# Reading a Charged Helical Face: A Nanobody Against a DUF3969 Family Protein

The surface covered here is mostly helix, and it mixes two kinds of chemistry. Acidic and basic side chains are scattered across it, with greasy leucines and isoleucines and a tyrosine set among them. A binder has to answer the charges and still find something oily to rest on. The target is a DUF3969 family protein from Lachnospiraceae, and the binder is a nanobody, a single antibody domain that reaches its target mainly through three loops, CDR1, CDR2 and CDR3.

Target sequence: MKIENICFKTNEVDTKILLINIIGVLVAIKEKKMSIEEAEKFIFSPYFIQKVKESCDEEQLIDILERGCEIEDIESLLPDRLEYNVQILIDKTLNLLGLLEKKEEDFWI

Starting nanobody sequence: EVQLVESGGGVVQPGGSLRLSCVASRIDVEKSRMAWYRQTPGNQRDWLATIIGEDKLRYADSVKGRFTVSRDNAKNTVYLQMNSLRPEDTALYYCRDNVDDYWGQGTLVTVSS

Folding the sequences together gives this model.
């Protein structure tokens, strides 16, 4: 899956794919199945976020990605707030996913 | 619920300075990631500066060297010192608790001659 295929051709379908991946990564962090470092090399990187900003106007999506880049700061400096912060991001991402229009057709067609 | 109240906005000439304040209630600013954002009409809110932990500070490139974020834990207040102001700094300025995801209502800064 390449960044250009998700971000620079963004429509409602591509946005849903990105949100689903963000939710998956956040849950994986919460359940200690993915490290924060690995998540930063995948989806929570400043480079990836800059590419999304160049092609996407969805403020809530950009904010979620930017907050994802801050998880390491929370872990190192405010460790008692880490679990709460990750859960807040999961909730925000789920809420944004729920605001997108439902598709009547198969997702991959 | 967290409440954040910004103040200190106003009209200032180019090259001038302003200090914004953000007074927090129901959260200790020392125990959160506090940030400043700004927004111009028709655009998204842009991140400017962050203070977390024992005064770890981060700045957007657009304001680095001109803006300084600081905190007074006894007053539960975060500040944004804005120097060398430019017309493009005209915006509504927001304080945000990035951990608990709360926003203030904003304070308007206008830079014009």
């Amino acid at each position: 899956m390449k960044i250009e295929n998700i971000c620079f051709k963004t429509n409602e379908v591509d946005t849903k794919i990105l949100l689903i991946n963000i939710i998956g990564v956040l849950v994986a962090i919460k359940e200690k199945k993915m490290s924060i470092e690995e998540a930063e090399k995948f989806i929570f990187s400043p480079y990836f976020i800059q590419k999304v900003k160049e092609s996407c106007d969805e403020e809530q999506l950009i904010d979620i990605l930017e907050r994802g880049c801050e998880i390491e700061d929370i872990e190192s400096l405010l460790p008692d707030r880490l679990e709460y912060n990750v859960q807040i991001l999961i909730d925000k991402t789920l809420n944004l996913l729920g605001l997108l229009e439902k598709k009547e057709e198969d997702f991959w067609i | 619920e967290v409440q954040l109240v910004e103040s200190g906005g106003g009209v200032v000439q180019p090259g001038g300075s302003l200090r914004l304040s953000c007074v927090a209630s129901r959260i200790d600013v020392e125990k959160s990631r506090m940030a400043w954002y700004r927004q111009t009409p028709g655009n998204q809110r842009d991140w400017l500066a962050t203070i977390i932990g024992e005064d770890k500070l981060r700045y957007a490139d657009s304001v680095k060297g001109r803006f300084t974020v600081s905190r007074d834990n006894a007053k539960n207040t975060v500040y944004l010192q804005m120097n060398s102001l430019r017309p493009e700094d005209t915006a509504l300025y927001y304080c945000r608790d990035n951990v608990d995801d709360y926003w203030g209502q904003g304070t308007l800064v206008t830079v014009s001659s």

Residues are numbered sequentially along each chain as shown, not by an antibody scheme. The structures and the effects on binding described here all come from a prediction model; none was measured in a laboratory.

On the target, the acidic residues in play are E59, D63, E70, D73 and D80, and the basic ones are R67, R81 and K92. The oily ones include I64, I74, L77, L78, I88 and L89, with Y84 nearby. In the starting model, the binder's R33 pairs with the target's E70 and D73, its K56 and R58 both pair with D73, and its R96 pairs with D63. Binder I52 covers L77 and L78. From the framework, binder Q44 and R45 reach E59. Each variant below changes one residue of the best design so far.

## 1. V99L in CDR3

Q: Does V99L do anything to binding at all?

A: Not really; it is predicted to be neutral, so the starting design stays the best so far. V99 rests against the target's R81. The leucine keeps that contact, adds I74 and Y84, and its backbone hydrogen-bonds to R67. Elsewhere, binder R45 lets go of E59. Leucine is simply a larger oily side chain, so the similar result probably reflects a like-for-like swap, with gains and losses roughly cancelling.

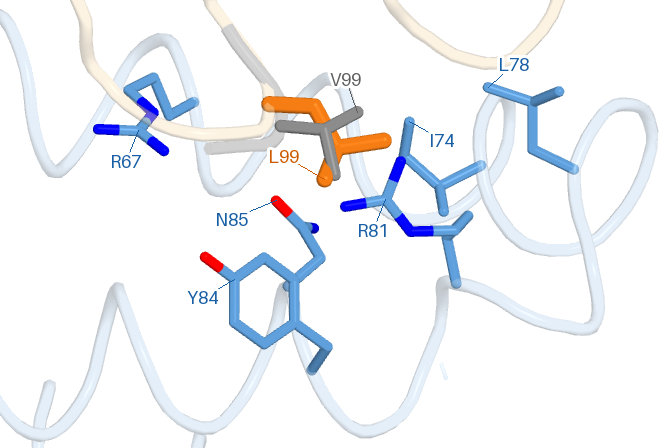
Close-up of V99L, with the old side chain in gray, the new one in orange, and the target's R67, I74, L78, R81, Y84 and N85 in blue. The close-ups each come from a single predicted structure, whose polar contacts are dashed; the text follows the consensus of the predictions, so the two can differ.

## 2. S32A in CDR1

Q: Tell me whether the S32A variant gains or loses affinity for the target.

A: It loses affinity, by a wide margin, according to the prediction, and S32 is kept. The serine only grazes the target's L78 and R81, yet with alanine the model no longer settles on a clear way for the binder to dock. The replacement removes a small polar group and little else. Such light contacts don't explain so large a loss.

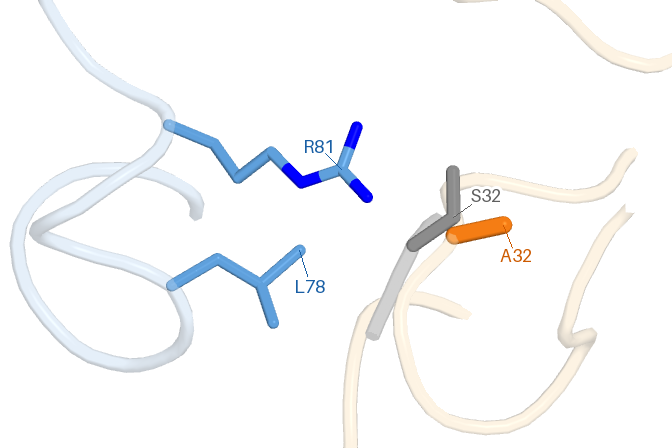
Close-up of S32A, with the target's L78 and R81.

## 3. R96S in CDR3

Q: Assuming the R96S variant were built, would it beat the best design so far at binding the target?

A: Probably not; it is predicted to fall plainly short, and R96 stays. The arginine forms a salt bridge with the target's D63, although it also sits near two other positive charges, R67 and K92. Serine makes no lasting contact with the target. Other binder residues shift too: Y37 now hydrogen-bonds to D63 and T50 to E70, while R33 loses its pairing with D73 and R45 its pairing with E59. The likely cost is the positive charge that answered D63, which serine cannot supply.

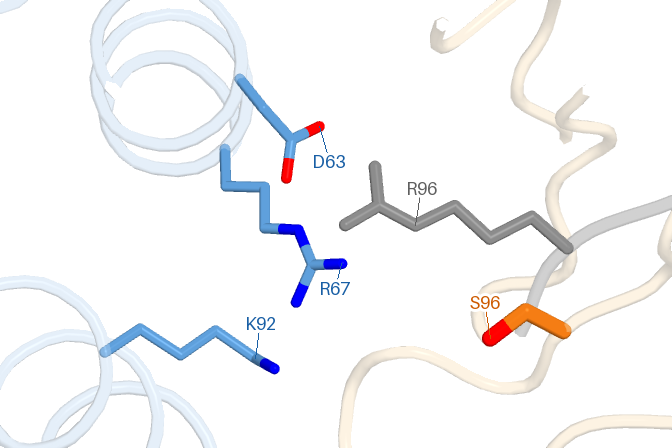
Close-up of R96S, with the target's D63, R67 and K92.

## 4. K56S in CDR2

Q: Estimate whether K56S improves, impairs, or maintains binding.

A: It likely impairs binding, and the predicted drop is large, so K56 remains. The lysine does two jobs, pairing its charge with the target's D73 and laying its chain against L77. With serine in place, the model finds no docking arrangement it can commit to. Serine is short and uncharged, so it probably can't do either job.

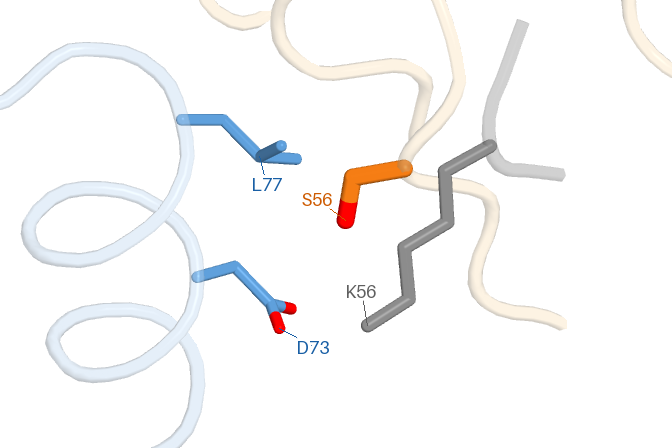
Close-up of K56S, with the target's D73 and L77.

## 5. N98G in CDR3

Q: Weaker or stronger: the binder with N98G?

A: Weaker, the model predicts, and plainly so; N98 is retained. The asparagine rests against the target's R67 and hydrogen-bonds to E70. Glycine has no side chain to do this, and what remains is a hydrogen bond from its backbone to R67. Binder R33 also loses its salt bridge with D73, though K56 moves into contact with that same residue. The missing polar side chain is the probable reason for the loss.

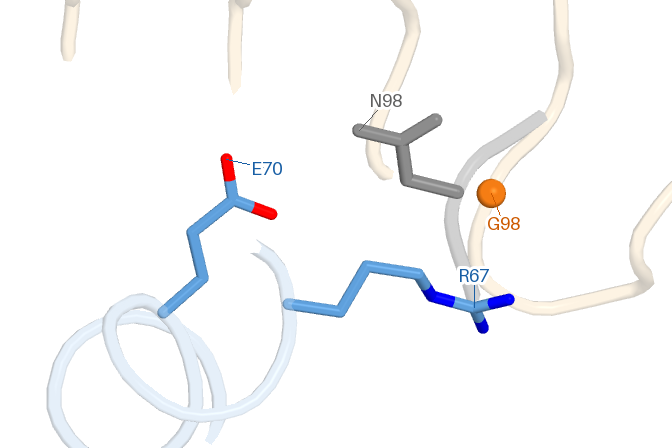
Close-up of N98G, with the target's R67 and E70.

## 6. I52Y in CDR2

Q: How is the thermodynamic favourability of binding affected by I52Y?

A: It is predicted to go down, and far down, so I52 is kept. The isoleucine lies against the target's L77 and L78 and touches D73. Once tyrosine replaces it, the prediction gives no dependable picture of the complex. Tyrosine is bulkier and carries a polar hydroxyl, so it may suit this oily patch less well than a compact, fully greasy side chain.

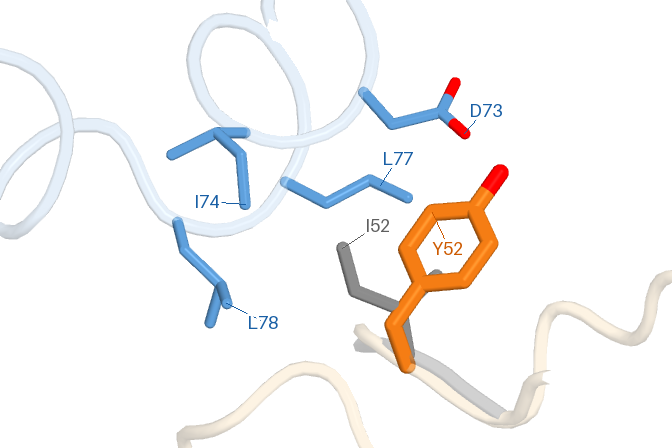
Close-up of I52Y, the variant laid onto the earlier design's pose, with the target's D73, I74, L77 and L78.

## 7. I27W in CDR1

Q: Does I27W do anything to binding at all?

A: Yes, it is expected to weaken it, plainly though not drastically, and I27 stays. Neither the isoleucine nor the tryptophan holds a lasting contact with the target, so any effect has to be indirect. Other parts of the binder do change: R33 and R58 both lose their salt bridges with D73, and Q44 loses a hydrogen bond to the target's backbone at D57. New contacts from Y37 to D63, and from T50 and I52 to E70, apparently don't make up for that. Tryptophan is much larger than isoleucine, and its bulk may disturb the loop.

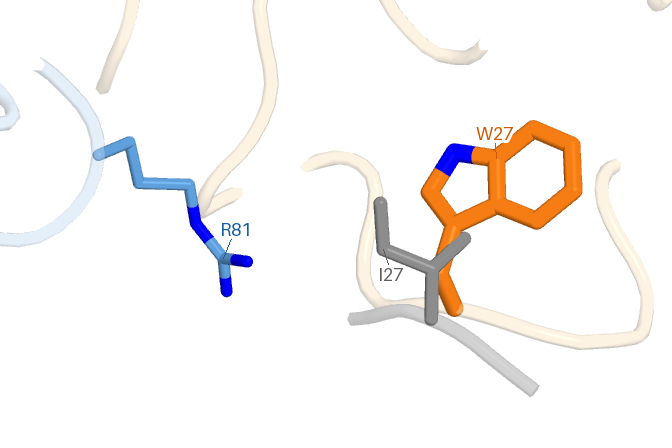
Close-up of I27W, with the target's R81.

## 8. K31Y in CDR1

Q: Tell me whether the K31Y variant gains or loses affinity for the target.

A: It loses affinity in the prediction, heavily, and K31 is carried on. The lysine's one listed contact is a hydrogen bond from its backbone to the target's R81. With tyrosine, the model can't place the binder with any assurance. Tyrosine has a backbone too, so that contact alone doesn't explain the loss. The replacement also trades a positive charge for an aromatic ring, which may matter on a surface with so many acidic residues.

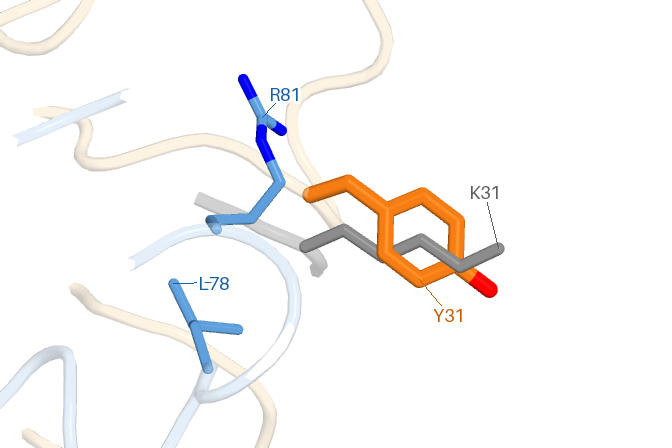
Close-up of K31Y, with the target's L78 and R81.

## 9. D101N in CDR3

Q: Assuming the D101N variant were built, would it beat the best design so far at binding the target?

A: Probably not; it is predicted to fall far short, and D101 is kept for now. The aspartate is in a mixed position, forming a salt bridge with the target's K92 while sitting close to D63, another negative charge. Asparagine is nearly the same size but neutral, so it gives up the attraction as well as the repulsion. The model then fails to reach a trustworthy docking. The contacts don't settle why the balance tips so far.

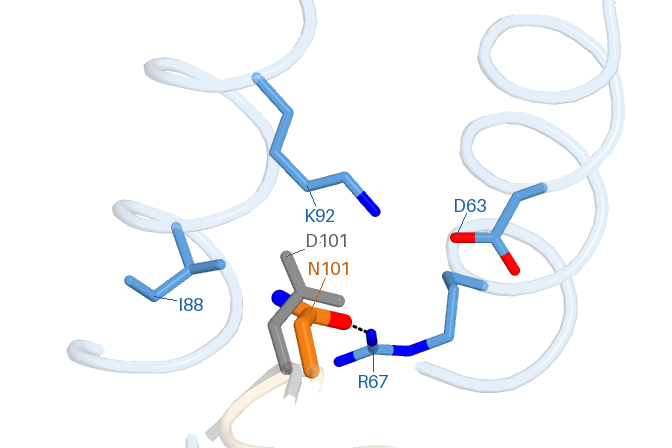
Close-up of D101N, with the target's D63, R67, I88 and K92.

## 10. R96Q in CDR3

Q: Estimate whether R96Q improves, impairs, or maintains binding.

A: It likely impairs binding, with a large predicted loss, so R96 stays. This is the second replacement at the position, and again the salt bridge to the target's D63 has no charge to sustain it. Glutamine is longer than serine and still polar, yet the model gives no firm pose at all. Both variants fit the idea that a positive charge is needed opposite D63. Why glutamine fares worse than serine isn't clear from the contacts.

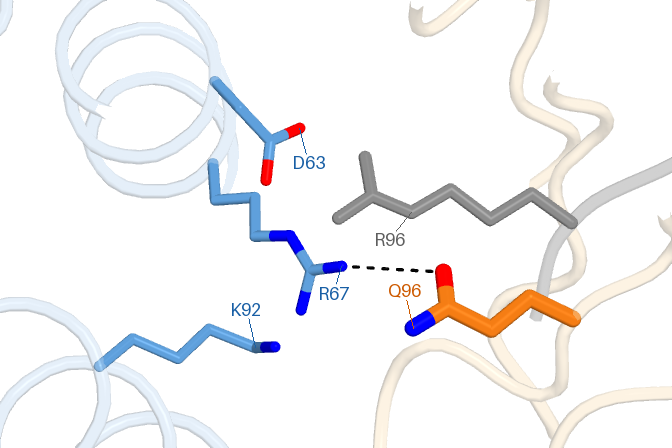
Close-up of R96Q, with the target's D63, R67 and K92.

## 11. K31L in CDR1

Q: Weaker or stronger: the binder with K31L?

A: Weaker, and by a wide margin, in the model's estimate; K31 remains. As with tyrosine, the prediction loses its grip on how the binder sits. Leucine could still offer a backbone hydrogen bond to the target's R81, so the listed contact again falls short as an explanation. What leucine and tyrosine share is the absence of lysine's positive charge, which is a plausible cause.

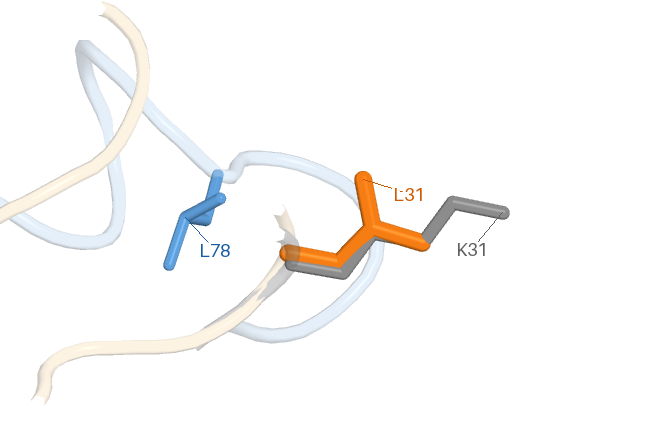
Close-up of K31L, the variant laid onto the earlier design's pose, with the target's L78.

## 12. S32D in CDR1

Q: How is the thermodynamic favourability of binding affected by S32D?

A: It is predicted to go down, plainly but less steeply than with alanine, and S32 is retained. The aspartate only brushes the target's R81, and a negative charge near an arginine brings no salt bridge here. Elsewhere, binder R33 loses its pairing with D73 and D101 its contact with K92, while Y37 and T50 pick up hydrogen bonds to D63 and E70. Two quite different side chains have now done worse than serine, and its own faint contacts don't say why.

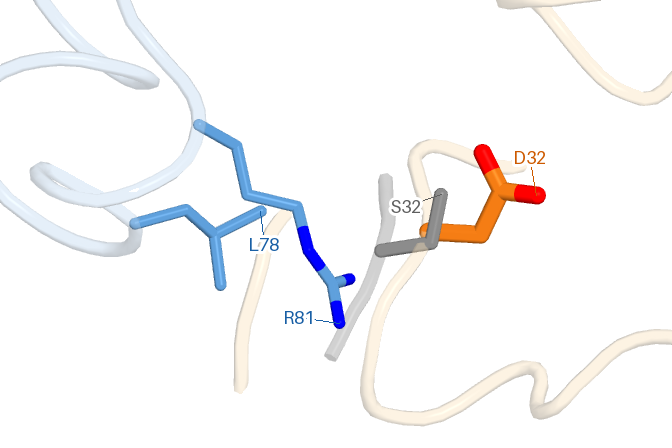
Close-up of S32D, with the target's L78 and R81.

## 13. D101M in CDR3

Q: Does D101M do anything to binding at all?

A: Yes, it is predicted to strengthen it, and by a lot, so M101 becomes part of the best design so far. The aspartate's salt bridge with the target's K92 goes, but so does its negative charge beside D63. The methionine rests against I88 and L89, along with D63, R67 and K92. Asparagine also removed the charge and did badly, so neutrality alone isn't the answer. The gain probably comes from a long, oily side chain meeting oily neighbors. It comes even though binder Q44 and R45 lose their contacts with E59.

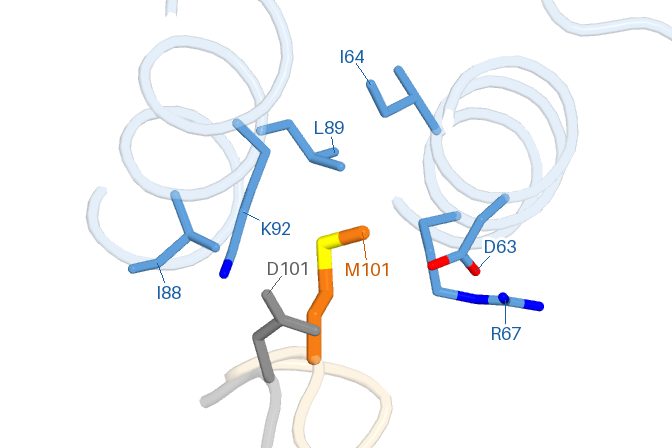
Close-up of D101M, with the target's D63, I64, R67, I88, L89 and K92.

## 14. D100E in CDR3

Q: Tell me whether the D100E variant gains or loses affinity for the target.

A: It is predicted to lose affinity, plainly, and D100 stays beside the new M101. In the best design so far, the aspartate hydrogen-bonds to the target's Y84 and rests against it. Glutamate has the same charge on a longer side chain. It still touches Y84 and forms a salt bridge with R81, but the hydrogen bond is gone. The extra length probably suits this spot less well, even with a charge pair gained.

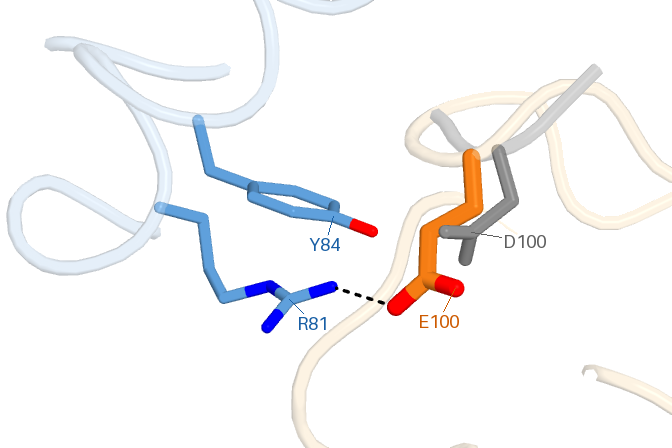
Close-up of D100E, with the target's R81 and Y84.

## 15. V99K in CDR3

Q: Assuming the V99K variant were built, would it beat the best design so far at binding the target?

A: Probably not; the prediction has it far behind, and V99 is kept. The valine now lies against the target's Y84 and N85. With lysine, no convincing arrangement of the two proteins emerges. Leucine, also oily, was tolerated here in the starting design, whereas lysine brings a positive charge into the neighborhood of R81. Repulsion and the loss of an oily surface are both likely contributors.

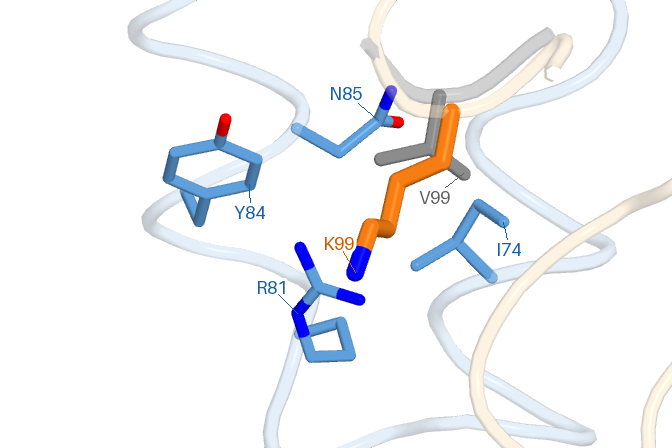
Close-up of V99K, the variant laid onto the earlier design's pose, with the target's I74, R81, Y84 and N85.

## 16. K31R in CDR1

Q: Estimate whether K31R improves, impairs, or maintains binding.

A: It likely improves binding, with a plain predicted gain, and R31 joins M101 in the best design so far. The backbone hydrogen bond to the target's R81 is kept, and the arginine adds a salt bridge with D80. It also lies against R81 despite the like charge. Tyrosine and leucine, both uncharged, did badly here, so a positive side chain that can pair with D80 is the likely advantage.

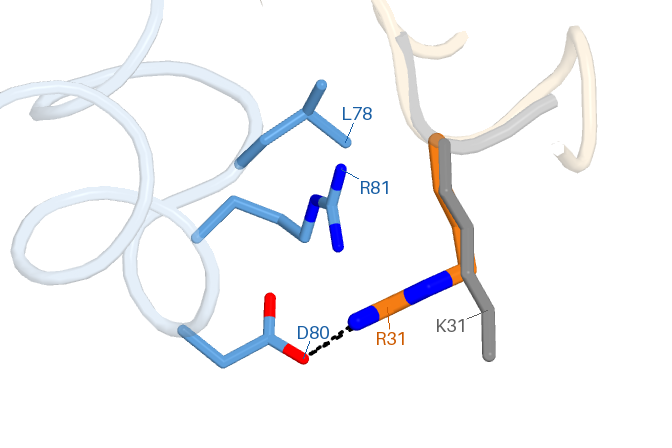
Close-up of K31R, with the target's L78, D80 and R81.

## 17. R58N in CDR2

Q: Weaker or stronger: the binder with R58N?

A: Neither, as far as the model can tell, so R58 stays. The arginine forms a salt bridge with the target's D73, and asparagine makes no lasting contact. Binder K56, however, takes up a salt bridge with that same aspartate. One positive charge probably stands in for the other.

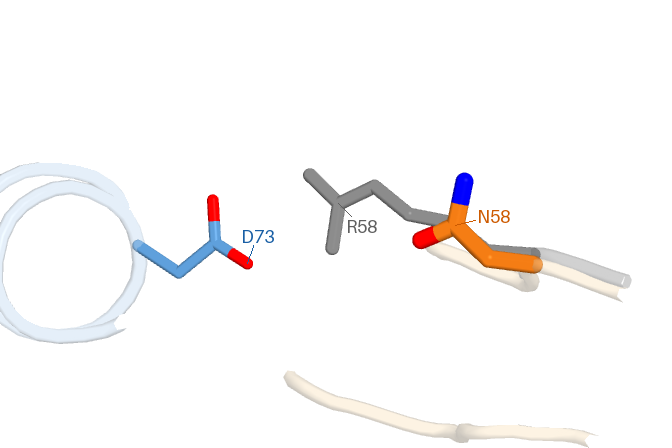
Close-up of R58N, with the target's D73.

## The best design

The overall best carries two replacements, D101M and K31R, and is predicted to bind far better than the starting nanobody.

Final nanobody sequence: EVQLVESGGGVVQPGGSLRLSCVASRIDVERSRMAWYRQTPGNQRDWLATIIGEDKLRYADSVKGRFTVSRDNAKNTVYLQMNSLRPEDTALYYCRDNVDMYWGQGTLVTVSS

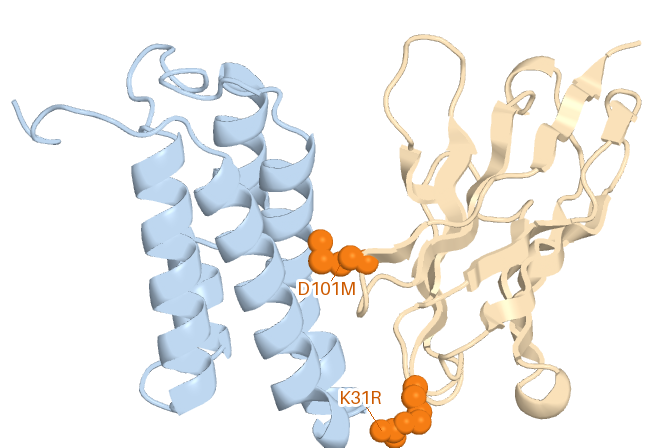
The whole final complex, with the target in pale blue, the binder in pale orange, and the side chains that differ from the start as orange spheres.

## What this target wants from a binder

The predictions favor positive side chains facing the target's acidic residues. Position 96 calls for arginine opposite D63, since both neutral replacements lose. Position 31 favors arginine, which can pair with D80, over lysine, with uncharged side chains far behind. Around D73 the binder has several positive residues: lysine at 56 looks important, at least compared with serine, while arginine at 58 appears replaceable by asparagine. R33 pairs with E70 and D73 in the final model, but it was never varied, so its importance is untested.

They also favor oily side chains where the target offers oily or aromatic ones. Isoleucine at 52 suits L77 and L78 better than tyrosine does. Position 99 accepts valine or leucine but not lysine. Methionine at 101 brings the largest predicted gain, where asparagine fails.

Two CDR3 positions seem to need particular polar side chains: asparagine rather than glycine at 98, near R67, and aspartate rather than the longer glutamate at 100, by Y84. Serine at 32 and isoleucine at 27 are best left alone on this evidence, though their contacts don't show why.

What to avoid, then, is removing a positive charge that faces an acidic residue without another nearby to cover for it, placing one close to R81 without an acidic partner, or putting a short polar side chain where a longer oily one can reach I88 and L89. The framework contacts with E59 look less critical, since the best design does without them.